# Side-chain replacements in a minibinder for protein-L-isoaspartate O-methyltransferase

The target is protein-L-isoaspartate O-methyltransferase from Kiloniella.

Target sequence: MNTYEQARMNMINCQLRTNKVTHDGVLSAFENVAREEYVPESSKAIAYVDEDLALEHGRYLMEPMVLARMLQTIDPQENNTALVVGAGTGYTASVLAKLVSVVVAIEDTDDLVDSMNDRFTSHGTENAVAVKADLIEGYPKQAPYDLIVFGGAVSEVPETLLEQLAEKGRLIAIVQDANARDKQTLGHATLIEKHGGKCSGRVVFDANTPLLPGFEAKEAFSF

Starting binder sequence: SSDEDDLAAIEEIRELLETGQLMDAMKALKAFAEKNKNSDNPDIIKAKKELSIAIRKKAKEERQ

Folding the sequences together gives this model.
């Protein structure tokens, strides 16, 4: 077992299993995706630290424990179709692709999309594809999705994404209250489910992660 | 035979892509790749790579 494989097993046994991640499929998916291949060369040595890792374009690779709990919460099924919004380097999409039938990953720049697709091809992730889209618009062409996952925090979940959620579908996002200029503002992992065409949400755990660019709250005009 | 089944699967994926059924093509490619996960056959390896590239190309065209 090489150094990265050992760090990955340590992440699973010491970060995930010990922090309420009990879903065997999710744990197996994390074991079978090389997180170090989804970070810059300069960050490979810390790829398995339980931290958000800065990426290009203001994206972050979400800390392993938070991501694993999010994926466990939506309870992926083998026949599901999933959307990953703000997919960054494609790590979340690659993990999810081990668990579901198809993953559509969206990003808003050609650089991110092209590098994700190159990575999916080189790592044999046949059932994931990256597509360029305006993140707040989702990707309606392939809607509805059984699962929708946000790759960073949002101030609110756009209605357009709720419309793209399938009946009995599950959406998970870290929702941060207000314009978080205060680092002490805590995010809430929020599960949204659609039943009878209606979405309802509940907080499932507390977590903080950087906001996805473009998902900041609008400031009220009081000036 | 197994070779005939593999060739039929490859053709099915291509037809799904040509008719714009991107998600079905991706599902079929996943099944094909899983069936052939241990294959050393260079034609199979090449087909998997070519179909993956074709899927990504089709997805890029679809967003237009």

All complex structures here are predicted, and every effect on binding is computed from them rather than measured.

## Helix 2 and the surface around target Val102

Problem 1. Identify the impact of S2D/M23F/K30M/E34Q on the binding strength of the starting design, our first reference.

Solution. Predicted binding strength decreases sharply. In the reference, binder Met23 rests against target Thr81, Val102, Val104 and Gln142, while binder Lys30 hydrogen-bonds to the target backbone at Ala97 and Val100. Binder Ser2 and Glu34 make no lasting contact. The candidate cannot be placed reliably. Methionine cannot donate lysine's hydrogen bonds and phenylalanine may fit poorly, but neither cause is isolated.

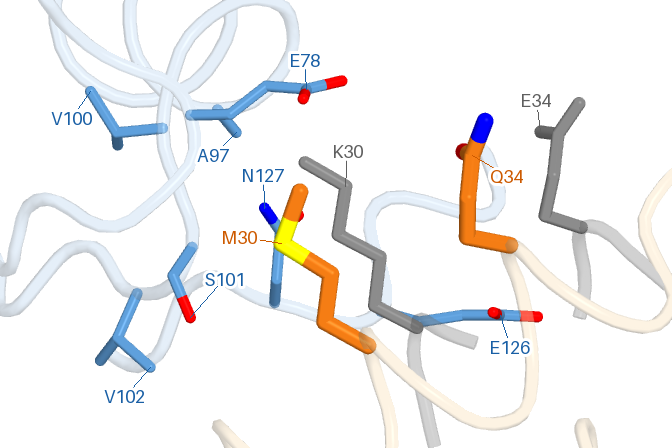
K30M/E34Q near target Ala97, Val100 and Asn127, with old side chains gray, new ones orange and target residues blue. Each close-up shows one of several predicted models, with close polar atoms joined by dashes; the text counts only contacts that most of the models share.

Problem 2. With M23L, is binding tightened or loosened?

Solution. Seemingly neither, in the model. Binder Leu23 keeps methionine's contacts with target Val102 and Gln142 but misses Thr81 and Val104. A similarly sized hydrophobic side chain apparently suffices. The reference is unchanged.

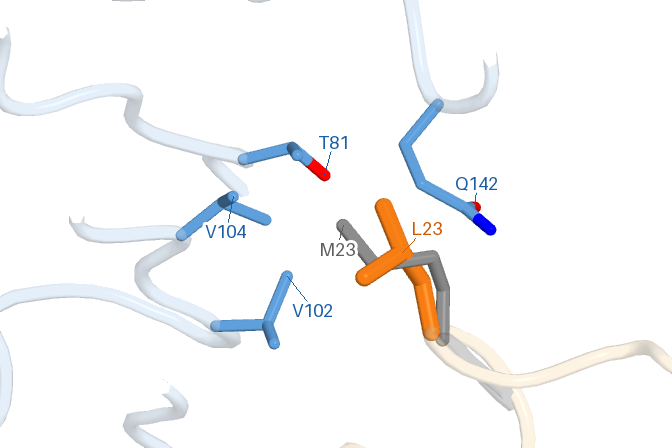
M23L beside target Thr81, Val102, Val104 and Gln142.

Problem 3. Is M26E/K30H/A33L/E62Q worth making?

Solution. Probably not; binding is predicted to fall. Binder Met26 normally lies across target Val102, Asn127, Ala128 and Val129, and binder Glu62 hydrogen-bonds to target Tyr139, Lys141 and Gln142. The candidate sits differently, with positions 26, 30 and 62 disengaged, although position 33 still meets target Glu126. Putting a charge on the valine patch may contribute.

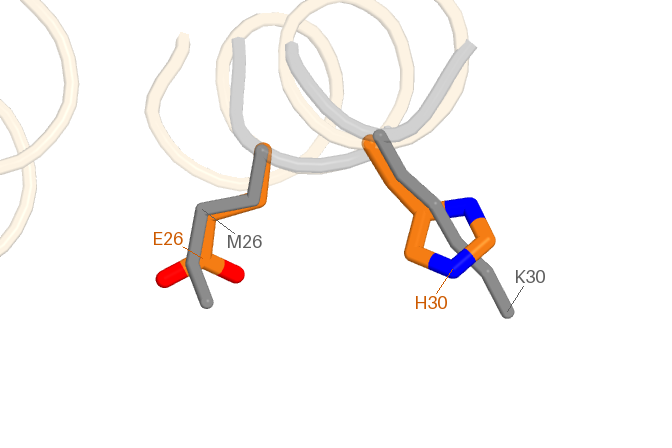
M26E/K30H, with the reference binder overlaid on the candidate's pose.

Problem 4. What does M23S/M26H/K27Y/A59L do to binding strength?

Solution. Computed binding strength drops steeply, and no dependable pose emerges. Both binder methionines covering target Val102 become more polar. Binder Lys27, which lies against target Ser101 and Val102, gains bulk, as does binder Ala59, which grazes target Val129. Lost hydrophobic cover and crowding are both plausible causes.

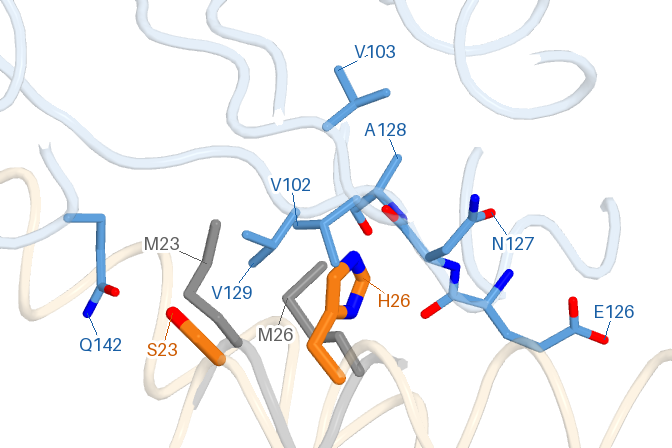
M23S/M26H overlaid on the reference pose, near target Val102, Val129 and Gln142.

## Helix 3 and its neighbours on helix 2

Problem 5. Does L22A/M23S/S52K/R63K tighten or loosen binding?

Solution. It loosens greatly, according to the prediction. Binder Leu22 and Ser52 only brush the target in the reference, whereas binder Arg63 forms a salt bridge with target Asp110 and leans on Val131 and Lys132. The new contacts are uncertain. Serine at binder position 23 may be too small and polar, though it is not tested alone.

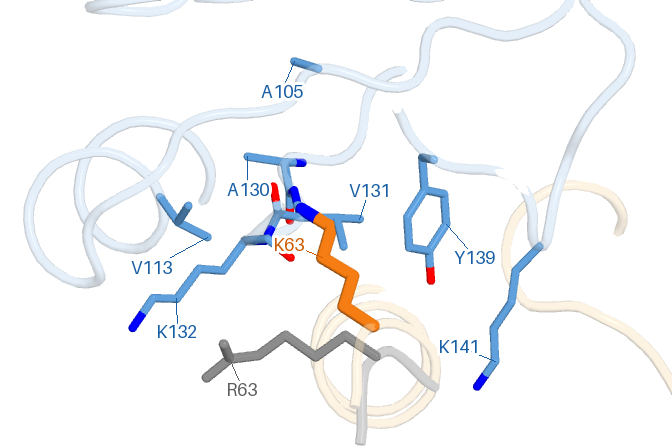
R63K overlaid on the reference pose, near target Val131, Lys132 and Tyr139.

Problem 6. Consider R56D. Is it worth it?

Solution. Probably not, as weaker binding is expected. Binder Arg56 lies along target Asn117 and Phe120 and hydrogen-bonds to the backbone of Thr125 and Ala128. Aspartate retains only the Asn117 contact, and binder Lys27 also leaves target Ser101. The short, acidic side chain probably lacks the reach and hydrogen-bond donors that suit this site.

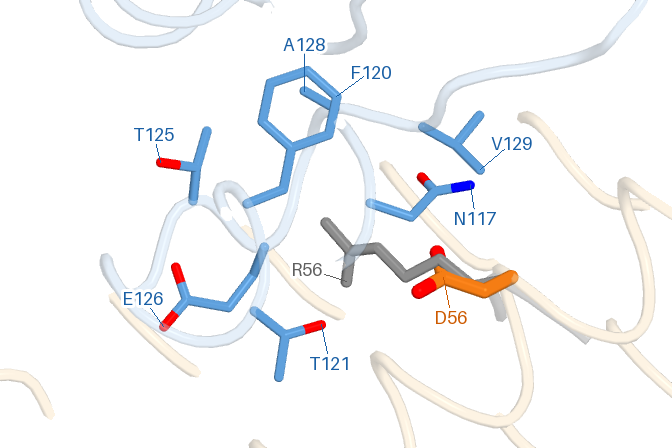
R56D among target Asn117, Phe120, Thr125 and Ala128.

Problem 7. Identify the impact of M26Y on binding strength.

Solution. Predicted binding strength decreases greatly. Binder Met26 fits against target Val102 and Asn127 through Val129, while the tyrosine candidate finds no convincing placement. This single replacement suggests that the site accepts a flexible hydrophobic chain much more readily than a rigid, polar-tipped ring.

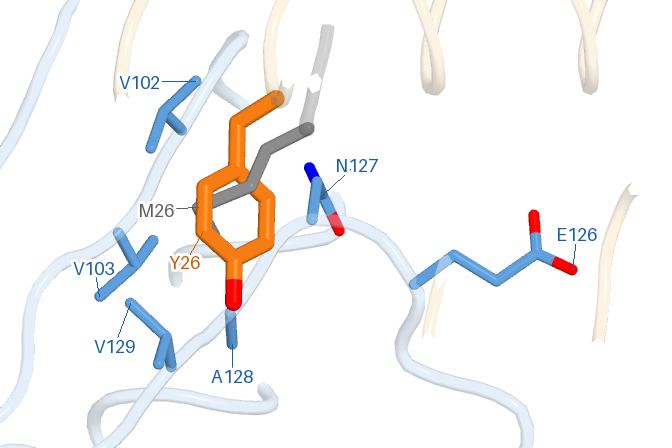
M26Y beside target Val102, Asn127, Ala128 and Val129.

Problem 8. With K27R/R63E, is binding tightened or loosened?

Solution. Tightened, by the look of the model. Binder Arg27 stays against target Val102 and adds a hydrogen bond to Thr81. Binder Glu63 still touches target Val131 and Lys132, and now bonds to the latter's backbone. It trades a like charge near target Lys132 for one near Asp110, whose salt bridge passes to binder Lys60. Either replacement could drive the gain, and both enter the reference.

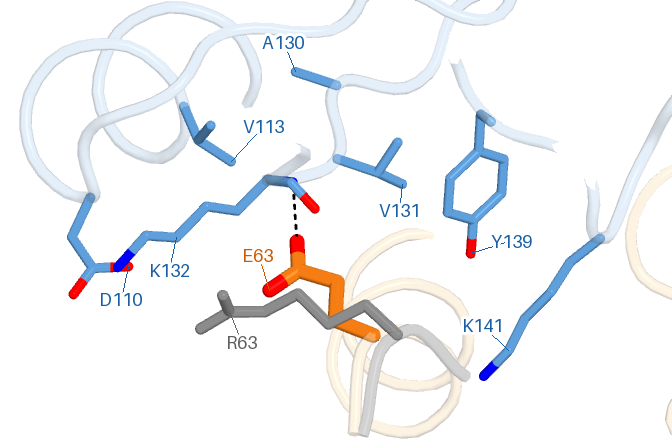
R63E near target Asp110, Val131 and Lys132.

## Polar contacts around the target's valine patch

Problem 9. Is M23L worth making in this reference?

Solution. Probably, yes: a gain in binding is predicted, and Leu23 is carried forward. Both side chains touch target Val102, Val104 and Gln142. Elsewhere, binder Arg27 settles against target Ser101, while binder Arg56 loses its bonds to the target backbone. These contacts do not clearly explain the gain. The same replacement is neutral in the starting design, so context appears to matter.

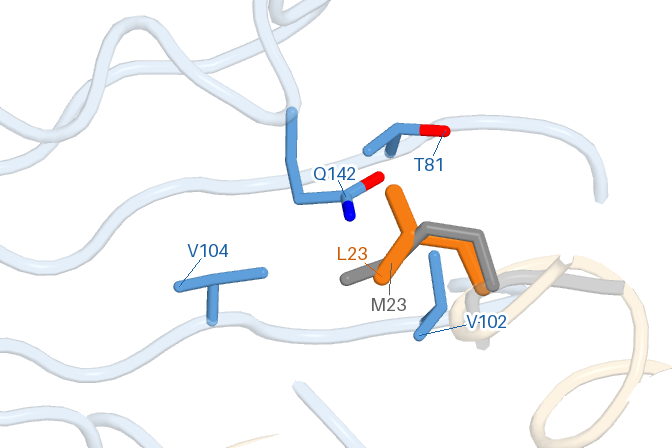
M23L with target Val102, Val104 and Gln142.

Problem 10. How does K30Q affect binding strength?

Solution. Modelled binding strength decreases. Binder Gln30 still touches target Asn127 but loses lysine's hydrogen bonds to the Ala97 and Val100 backbone. Lysine's longer reach and charged tip probably suit those carbonyl oxygens better, and it stays.

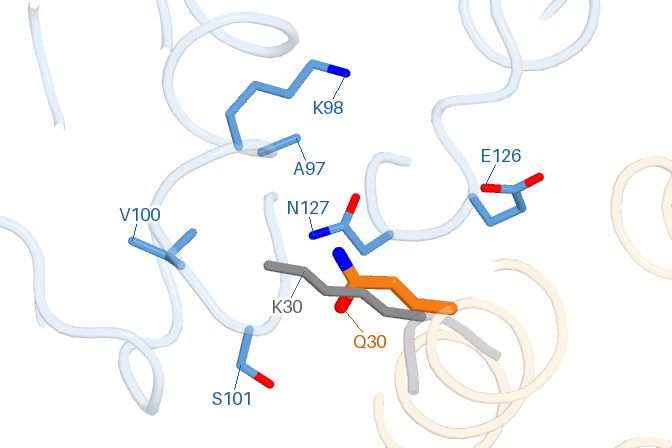
K30Q near target Ala97, Val100 and Asn127.

Problem 11. With R27E/A33G/E63Q/Q64M, is binding tightened or loosened?

Solution. Much loosened, the model suggests. Binder Glu27 keeps a hydrogen bond to target Ser101 but gives up Thr81 and Val102. Binder Gly33 hardly reaches target Glu126, binder Gln63 holds target Lys132 but leaves Val131, and the binder backbone at position 64 releases target Lys141. Binder Arg56 regains its backbone partners without rescuing the candidate. Charge reversal at position 27 is a reasonable but unproven suspect.

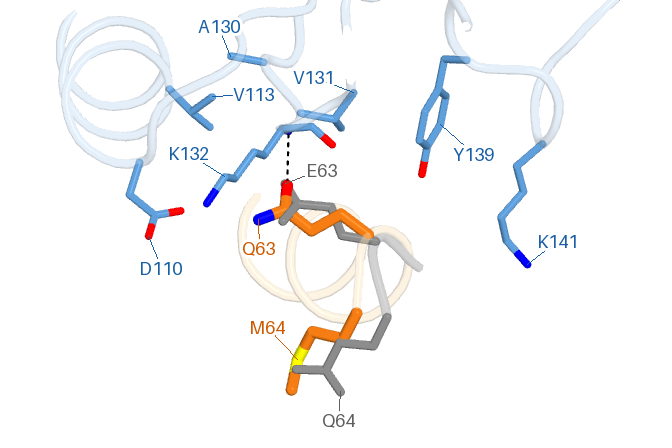
E63Q/Q64M near target Val131, Lys132 and Lys141.

Problem 12. Would R56Q be worthwhile?

Solution. Probably, yes; binding is predicted to improve. Binder Arg56 now touches target Asn117 and forms a salt bridge with Asp118. Glutamine gives up that bridge, stays against Asn117, and hydrogen-bonds to its backbone and to target Thr121. Well-placed neutral bonds seem to outweigh the charge pair. Gln56 joins the reference.

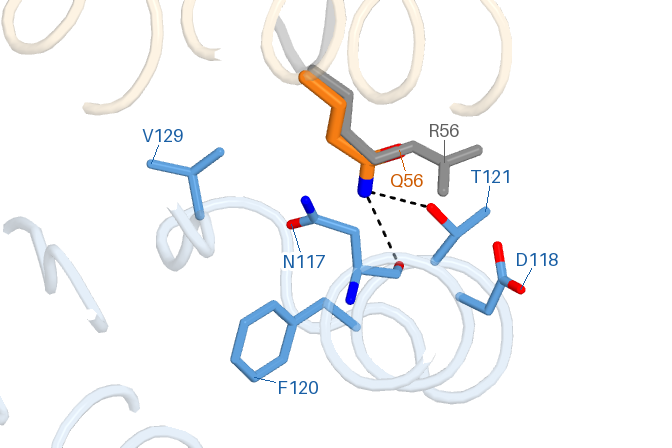
R56Q beside target Asn117, Asp118 and Thr121.

## The target's Glu126 to Lys132 stretch and its surroundings

Problem 13. Identify the impact of L23H/K49H/A59V/E63W on binding strength.

Solution. Predicted binding strength decreases. Binder His23 bonds to target Gln142, binder His49 meets target Thr121, and binder Val59 meets target Val129. Binder Trp63 abandons target Val131 and Lys132 for a site including Val104, Val129 and Tyr139. Meanwhile, binder Arg27 loses target Thr81 and Val102, and binder Ile55 loses target Val129. The new contacts apparently fail to repay those displaced, so the reference stands.

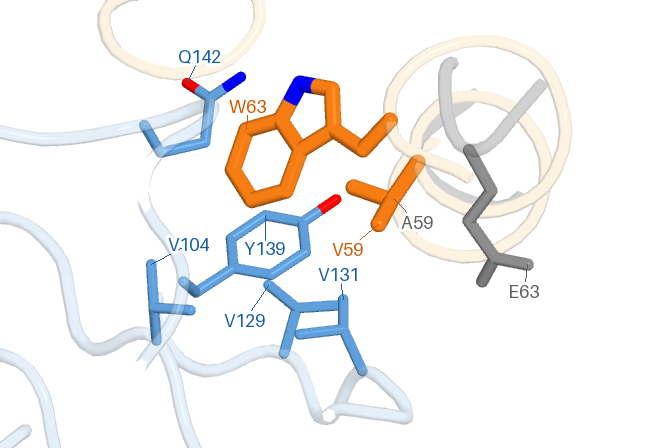
A59V/E63W near target Val104, Val129 and Tyr139, with the reference binder overlaid on the candidate's pose.

Problem 14. Does L29F/A33G/I55V/E63Q tighten or loosen binding?

Solution. It tightens in the prediction, and all four replacements are kept. Binder Phe29 and Val55 preserve contacts with target Glu126 and Val129 respectively, while binder Gly33 only skims Glu126. Binder Gln63 retains target Val131 and Lys132 without placing a negative charge near Asp110, though binder Lys60 loses its salt bridge. Binder Ser52 and Ala59 now rest on target Thr121 and Val129 respectively. Smaller side chains may let the helices sit closer, but no replacement earns individual credit.

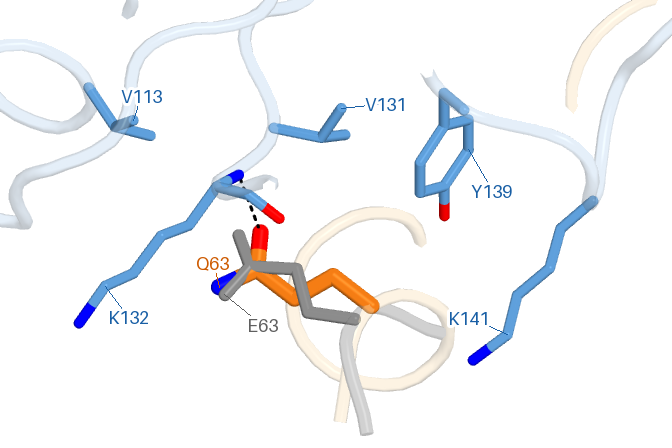
E63Q beside target Val131, Lys132 and Tyr139.

Problem 15. Consider R27Q/F29R/G33Y/Q63W. Is it worth it?

Solution. Probably not; binding is predicted to fall a long way. The candidate removes binder Arg27, which bonds to target Thr81 and Ser101, alters both residues facing target Glu126, and enlarges the one beside target Lys132. Crowding is possible, but without a trustworthy pose the cause remains open.

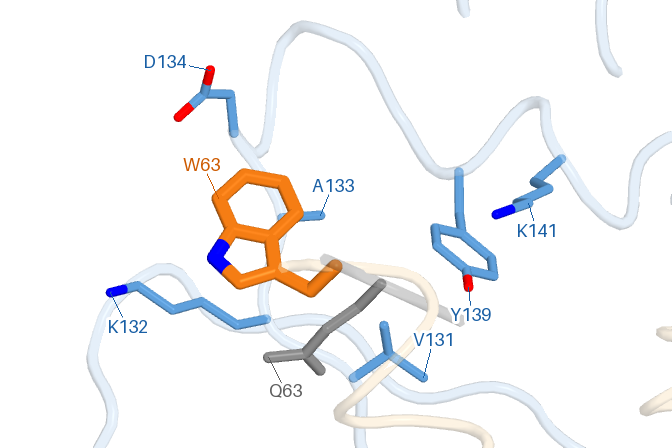
Q63W near target Val131, Lys132 and Tyr139.

Problem 16. What is the impact of R27K/F29L on binding strength?

Solution. Computed binding strength decreases. Binder Lys27 touches target Val102 but lacks arginine's bonds to Thr81 and Ser101. Binder Leu29 still meets target Glu126, while binder Ser52 loses target Thr121. Arginine's branched tip probably bridges neighbouring polar groups better, although position 29 may share responsibility. Neither replacement is kept.

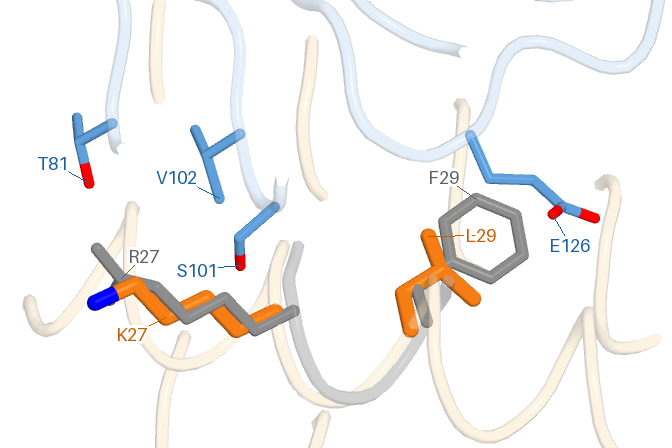
R27K/F29L near target Thr81, Ser101, Val102 and Glu126.

## The whole interface

The best design is the candidate from Problem 14. It carries M23L/K27R/L29F/A33G/I55V/R56Q/R63Q, has a confidently modelled interface, and is predicted to bind far better than the start.

Final sequence: SSDEDDLAAIEEIRELLETGQLLDAMRAFKAFGEKNKNSDNPDIIKAKKELSIAVQKKAKEEQQ

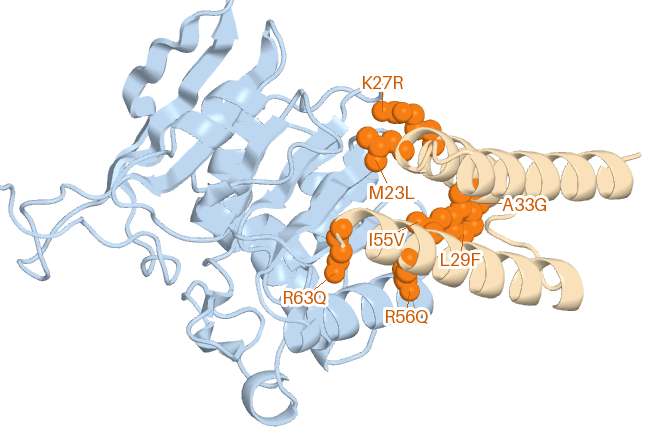
The final complex, with the target pale blue, the binder pale orange and side chains that differ from the start as orange spheres.

On binder helix 2, the predictions favor nonaromatic hydrophobic residues, Leu23 and Met26, over target Val102. Beside them they favor long, positively charged hydrogen-bond donors: Arg27 for target Thr81 and Ser101, and Lys30 for the target backbone at Val100. Binder Phe29 and Gly33 face target Glu126, but are supported only as part of a group.

On binder helix 3, the favored design uses neutral polar Ser52 and Gln56 around target Thr121 and compact Val55 and Ala59 on target Val129. Binder Glu62 bonds to target Tyr139 and Gln142, and binder Gln63 to the backbone of target Lys132.

Single replacements argue against tyrosine at binder position 26, glutamine at 30 and aspartate at 56. Less directly, the predictions for combined replacements disfavor polar or aromatic residues at 23, polar ones at 26, losing arginine at 27 and tryptophan at 63.